# A helical minibinder against a Bradyrhizobium DUF2934 protein

The starting design was a 73-residue minibinder that laid its second and third helices against a largely helical surface of its target, a DUF2934 domain-containing protein from Bradyrhizobium.

Target sequence: MDERAKLEHQIELATKAAAYIRDERTASRLRRFADELRQRLFPSTQDRQIKIRARELWEQAGRPAGRDLDFWLQAEREIRGRSDETSD

Starting binder: SERDRIIRRIEEIGDAAAAEGLPEVKDDGRDIVAAVRSTPDSQMEKARQLLELMAAYANFYLELKRAADALNQ

Folding the sequences together gives this model.
């Protein structure tokens, strides 16, 4: 079972279910779930920017072992926050 | 019946997620159960896919919560 094929299948399931689930809150969360899976399958420009920034933060901190998630999450807040401002 | 077994499994997944601090996953599971209840017998493949979706959905957010909890320590 290829990881890519599994993600594509799950994206299809979530997208289809969101189209016929009557509760709009649940449908919206299923659409978000599908979007999160798409980011794993086809990393966006935003994901690339987050990856680059996380590496910069990690190197600036002296390349500490075992702290990669901390720098990733900080980079994600910086990039997604900037996107909410005036990214268009 | 197969429908009843699917519903029970979706409810179990939702209960487990709520016990780990994600009650919204259980709430969404109730709406997925409603979709399974309304699935005609001729479309039971759709019901099986809803169970598969519930499992993937719950696991995804439990992994995210677990990672976030580890970060706060």
């Amino acid at each position: 079972m290829d990881e890519r094929a599994k993600l594509e299948h799950q994206i299809e399931l979530a997208t289809k279910a969101a189209a016929y689930i009557r509760d709009e809150r649940t449908a919206s969360r299923l659409r978000r779930f599908a979007d999160e899976l798409r980011q794993r399958l086809f990393p966006s420009t935003q994901d690339r920017q987050i990856k680059i920034r996380a590496r910069e933060l990690w190197e600036q901190a002296g390349r500490p072992a075992g702290r990669d998630l901390d720098f990733w999450l900080q980079a994600e807040r910086e990039i997604r926050g900037r996107s909410d401002e005036t990214s268009d | 019946s197969e429908r009843d077994r699917i519903i029970r499994r979706i409810e179990e997944i939702g209960d487990a997620a709520a016990a780990e601090g994600l009650p919204e996953v259980k709430d969404d599971g109730r709406d997925i159960v409603a979709a399974v209840r309304s699935t005609p017998d001729s479309q039971m493949e759709k019901a099986r896919q809803l169970l598969e979706l519930m499992a993937a959905y719950a696991n995804f957010y439990l992994e995210l919560k677990r990672a976030a909890d580890a970060l706060n320590q």

Every structure and effect on binding described here is a computed estimate, presumably reasonable but never measured.

Helix 3 supplied most of the interface. Binder L53 sat among the target's L13, A14, L30 and F33, while binder Y57, F60 and Y61 gathered around that same F33. Earlier in the helix, K46 and L50 leaned on target Y20. From helix 2, D28 and D31 both hydrogen-bonded to target T26, and D28 also formed a salt bridge with target R29.

## The far end and middle of helix 3

Round 1 introduced L64K/L71V and gave a large predicted gain. Binder L64 had lacked a steady partner, whereas the lysine formed a salt bridge with target E36. At binder position 71, the shorter valine gave up the leucine's contacts with target D70 and L73. The new charge pair is an appealing explanation, although the changes were not tested separately. This variant became the current lead.

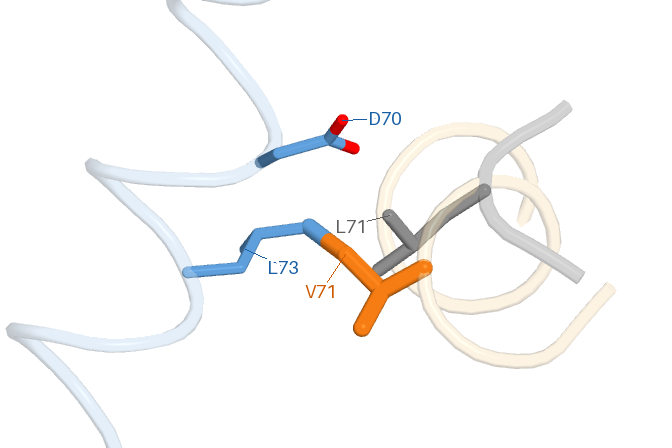
L71V beside target D70 and L73, with the old side chain gray, the new one orange and target residues blue. The close-ups each come from a single predicted structure, whose polar contacts are dashed; the text follows the consensus of the predictions, so the two can differ.

In round 2, L53Y/F60Y produced a large predicted loss. Binder L53 had occupied a nonpolar patch, and F60 had lain against target F33, E36, L37 and R40. With both tyrosines present, the binder could not be placed reliably, leaving no new contacts to interpret. Extra bulk or a poorly accommodated hydroxyl might have been responsible, and neither change was kept.

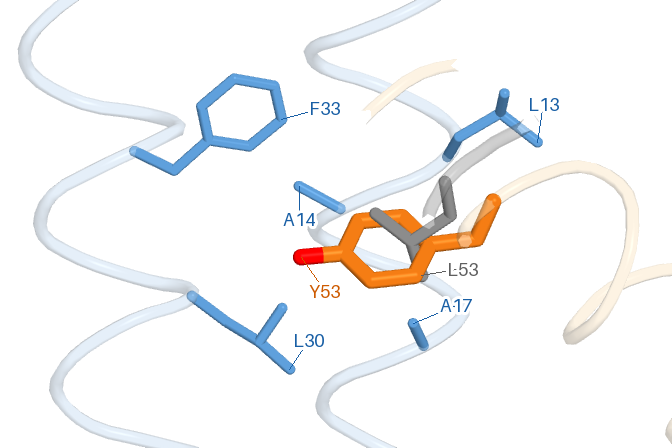
L53Y among target L13, A14, A17, L30 and F33.

Round 3 tried D28N/L53F, and again the predicted loss was large. Asparagine removed the charge that binder D28 had offered target R29, while phenylalanine put a rigid ring in place of the central leucine. The modelled arrangement was too uncertain to show which mattered more. The design from round 1 remained the current lead.

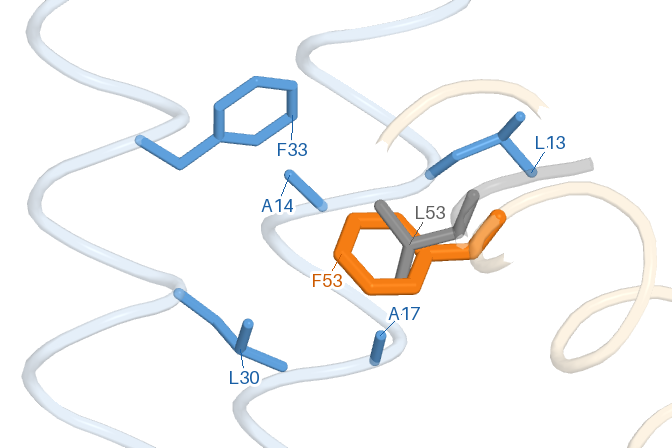
L53F with target L13, A14, A17, L30 and F33 around it.

## The target's loop and acidic edges

A35G/K46R/K64E, in round 4, came out as a predicted loss and was dropped. Binder A35 had only grazed target Y20 and I21, and glycine made no lasting contact. Binder R46 rested on target Y20 as the lysine had. K64E broke the salt bridge to target E36, a plausible cost, though glycine also tends to destabilize helices and may have contributed.

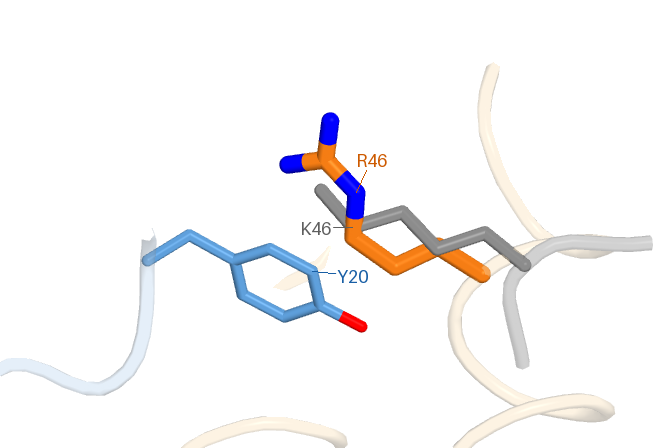
K46R next to target Y20.

Round 5 made the single change D31N, for a predicted gain. Binder D31 had hydrogen-bonded to target T26 while holding its negative charge close to target D23. Asparagine, nearly the same shape but neutral, preserved the hydrogen bond and the packing against both residues. Relief of charge repulsion is therefore the natural inference. N31 joined K64 and V71 in the current lead.

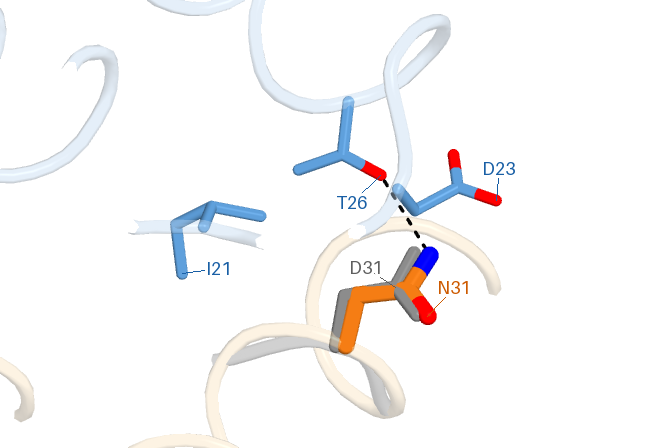
D31N alongside target I21, D23 and T26.

## Around target F33

With Y57F in round 6, predicted binding was essentially unchanged. The binder's ring still lay against target L30 and F33 and now touched R29 too, while binder Y61 lost its contact with target F33. The hydroxyl appeared dispensable, but removing it offered no advantage, so Y57 stayed.

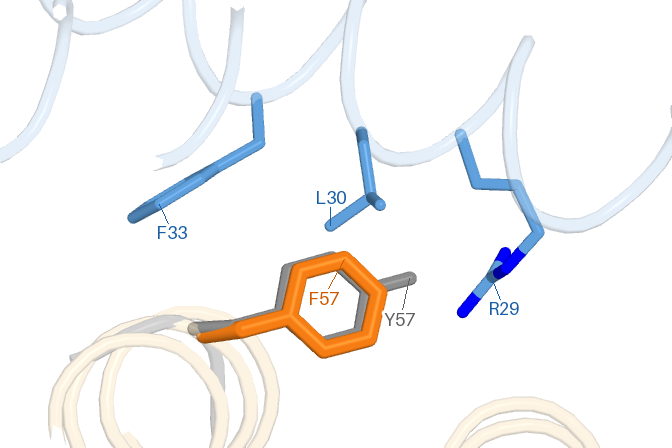
Y57F against target R29, L30 and F33.

Round 7 tested F60H, with neither a predicted gain nor a loss. Histidine kept the contact with target F33, let go of target L37 and R40, and hydrogen-bonded to target E36. Binder Y57 also reached target R29. A polar interaction seems to have compensated for the reduced packing. The current lead retained F60.

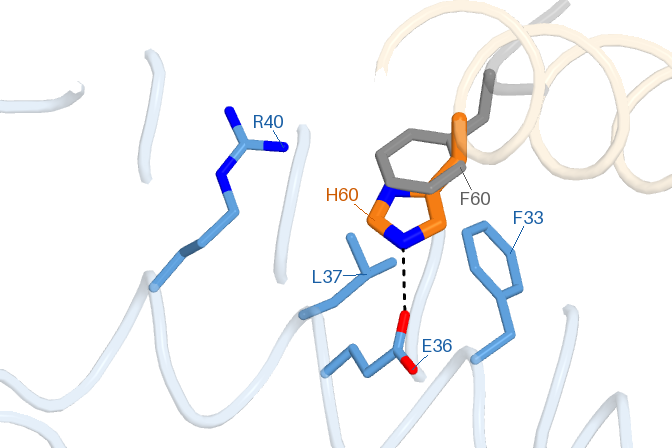
F60H near target F33, E36, L37 and R40.

Round 8 combined L53F/A56L and incurred a predicted loss. Binder F53 kept the leucine's neighbors and added target A17, while L56 extended from target Q10 to F33. Binder L50 also met target A17, but binder F60 lost target L37. The larger side chains may have crowded the helices despite touching more of the target. Neither was carried forward.

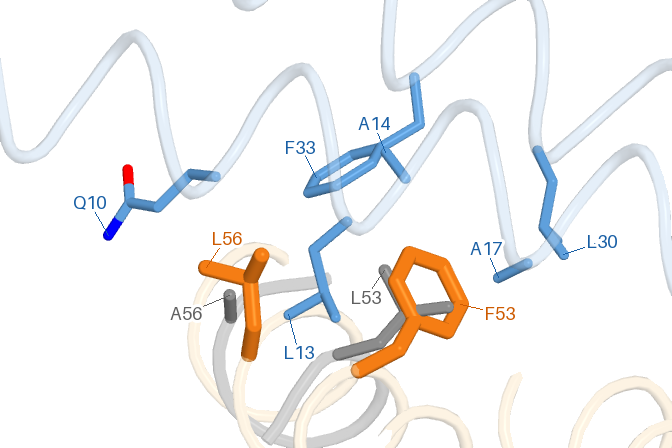
L53F/A56L facing target Q10, L13, A14, A17, L30 and F33.

For D28T/Y57F in round 9, the prediction stayed about level. Binder T28 gave up the aspartate's hydrogen bond to target T26 and replaced its salt bridge to target R29 with a hydrogen bond. Neighboring binder D27 formed salt bridges with target R25 and R29, perhaps making up the difference. Binder F57 again added target R29, and binder A56 touched target F33. The current lead stood.

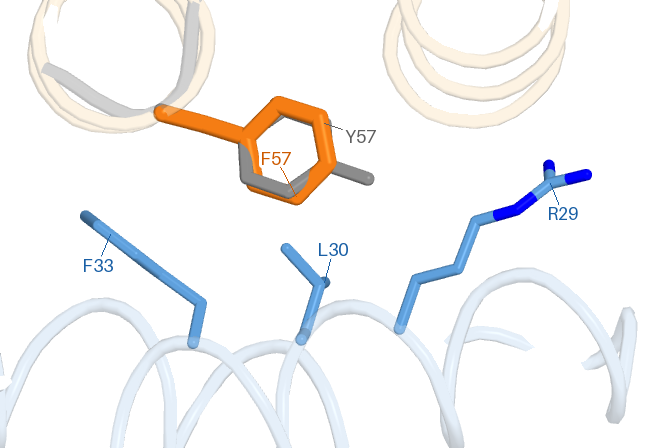
Y57F by target R29, L30 and F33, with the old binder superimposed on the new pose.

Round 10, Y57F/Y61E, likewise made no appreciable predicted difference and was set aside. Binder F57 packed as before. At binder position 61, the tyrosine's contact with target F33 gave way to a glutamate that merely brushed target R29, and binder N31 gained a hydrogen bond to target D23. The ring at 61 thus appeared unnecessary.

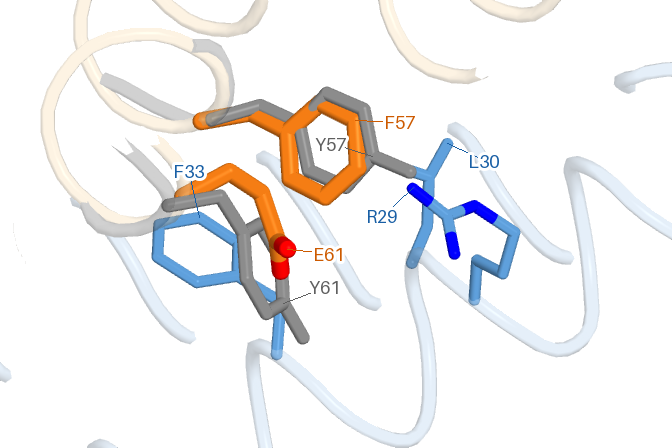
Y57F/Y61E with target R29, L30 and F33, the old binder overlaid on the new pose.

## Both flanks of the hydrophobic patch

Round 11 brought together S38R/F60H/Y61E and yielded a predicted gain. Binder S38 had made no stable contact, but arginine reached the target's loop, lying against R22 and hydrogen-bonding to the backbone of target Y20. Binder H60 again traded broader packing for a hydrogen bond to target E36 while staying on F33, and binder E61 left that ring. Elsewhere, binder T39 hydrogen-bonded to target Y20, and binder L50 and L53 both met target A17.

These additions apparently outweighed the like charges brought together, binder R38 near target R22 and binder E61 near target E36. F60H and Y61E had appeared in neutral variants, which makes the arginine tempting to credit, but it was never tested alone. All three changes passed into the current lead.

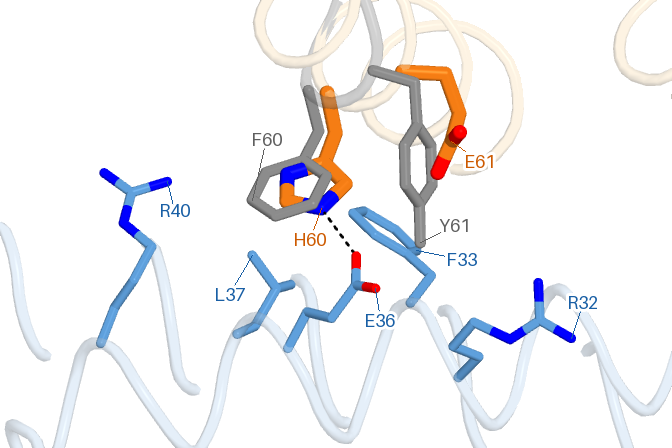
F60H/Y61E beside target R32, F33, E36, L37 and R40.

In round 12, E52S/Y57W led to a predicted loss and was discarded. Binder E52 had hydrogen-bonded to target H9 and rested on L13, whereas serine lost the bond and scarcely reached that leucine. Binder W57 kept target L30 and F33 and added R29, and binder N31 bonded to target D23. Either the shortened side chain at 52 or the bulkier ring at 57 could have been the cost.

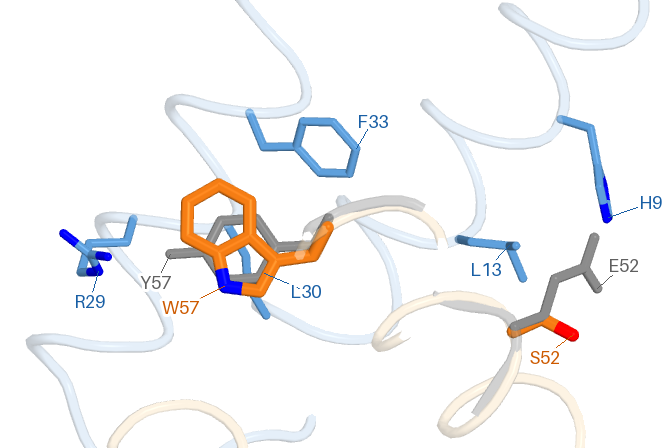
E52S/Y57W with target H9, L13, R29, L30 and F33.

## Helix 2 and the loop beyond it

D28H, in round 13, left predicted binding about where it was. Histidine preserved the hydrogen bond to target T26 and the packing against T26 and R29, but not the salt bridge. Binder E61 paired with target R29 instead, binder Y57 touched that arginine, and binder N31 bonded to target D23. As in round 9, another acidic residue may have covered for the aspartate. The current lead kept D28.

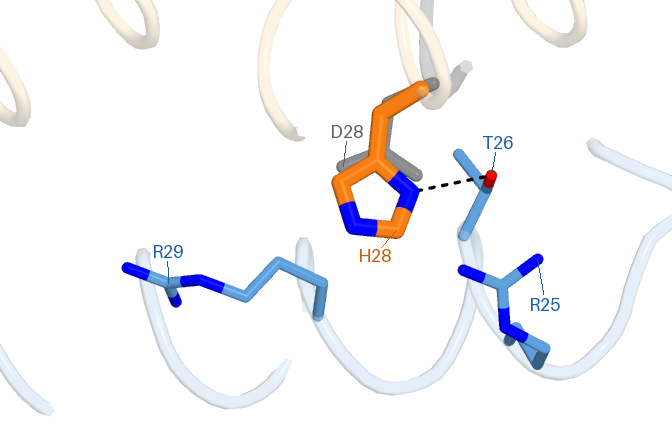
D28H near target R25, T26 and R29.

Round 14 examined T39I, which was neutral in the prediction. This binder loop residue exchanged a hydrogen bond to target Y20 for nonpolar contact with it, while packing lapsed between binder L50 and target Y20 and between binder D28 and target R29. Tyrosine can accommodate polar and nonpolar partners, which may explain the even trade. T39 was retained.

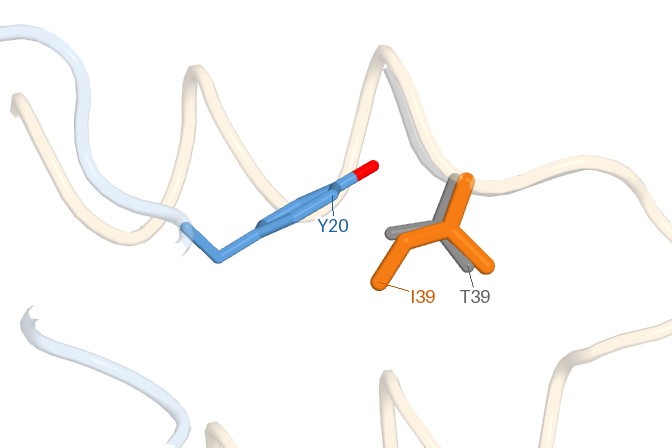
T39I beside target Y20.

Round 15 made D27E, with no evident predicted effect. Binder D27 had just skimmed target T26, and the longer glutamate made only glancing contact with target R25, T26 and R29. Added reach produced no firm interaction, and the change was not adopted.

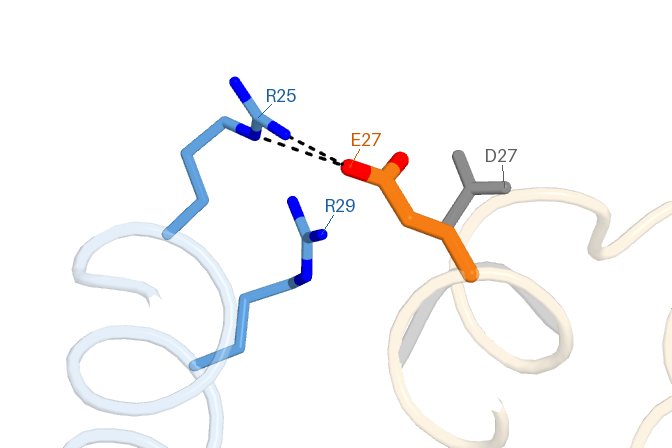
D27E with target R25 and R29.

## Helix 3 opposite target A14 and A17

Round 16 paired L50F/L53E, and the result was a predicted loss. Binder F50 touched target A17 and Y20 just as leucine had. Binder E53 hydrogen-bonded to the backbone of target A14 and stayed against F33, but lost target L13, A17 and L30. Binder T39 also lost its bond to target Y20, while binder E61 gained a salt bridge with target R32. Placing a charge in the nonpolar patch was probably costly, although L50F may have shared the blame. Both changes were dropped.

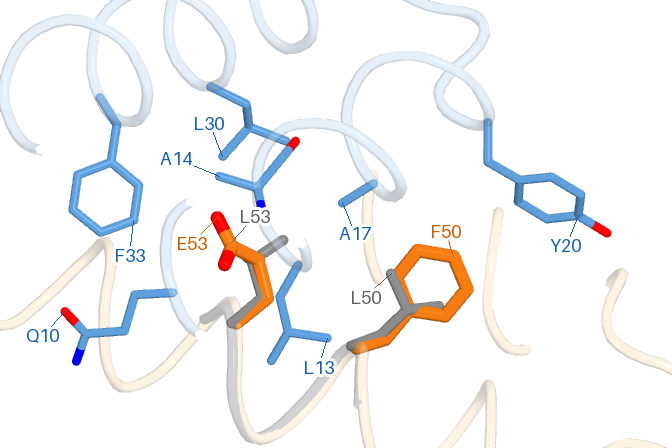
L50F/L53E opposite target Q10, L13, A14, A17, Y20, L30 and F33.

## The interface as a whole

The best design overall came from round 11 and carried D31N/S38R/F60H/Y61E/L64K/L71V. It showed a large predicted gain over the start, with a confidently modelled interface.

Final binder: SERDRIIRRIEEIGDAAAAEGLPEVKDDGRNIVAAVRRTPDSQMEKARQLLELMAAYANHELEKKRAADAVNQ

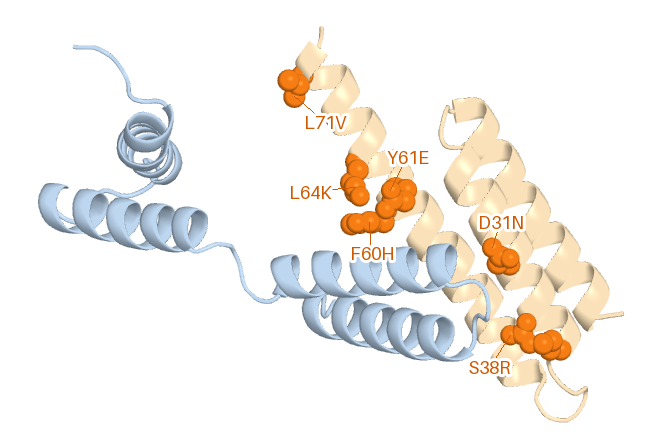
The whole final complex, with the target pale blue, the binder pale orange and side chains that differ from the start as orange spheres.

The predictions favored a moderately sized hydrophobic center. Leucine at binder position 53 fitted among target L13, A14, A17, L30 and F33, supported by binder L50, a small A56 and either tyrosine or phenylalanine at 57. Every variant with an aromatic or acidic residue at 53 fared worse, as did those enlarging 56 or 57, though each carried another change.

Around that center, the predictions favored polar side chains suited to their neighbors. The clearest case was a neutral amide at binder 31, beside target D23 and T26. The preferred combinations also offered binder K64 and H60 to target E36, binder R38 and T39 to target Y20, and binder E52 to target H9. Binder positions 27, 28, 39 and 61 tolerated the substitutions tried. On this computed evidence, a binder should avoid bulk or charge in the middle of the hydrophobic patch, an acid at position 31 and probably an acid at 64.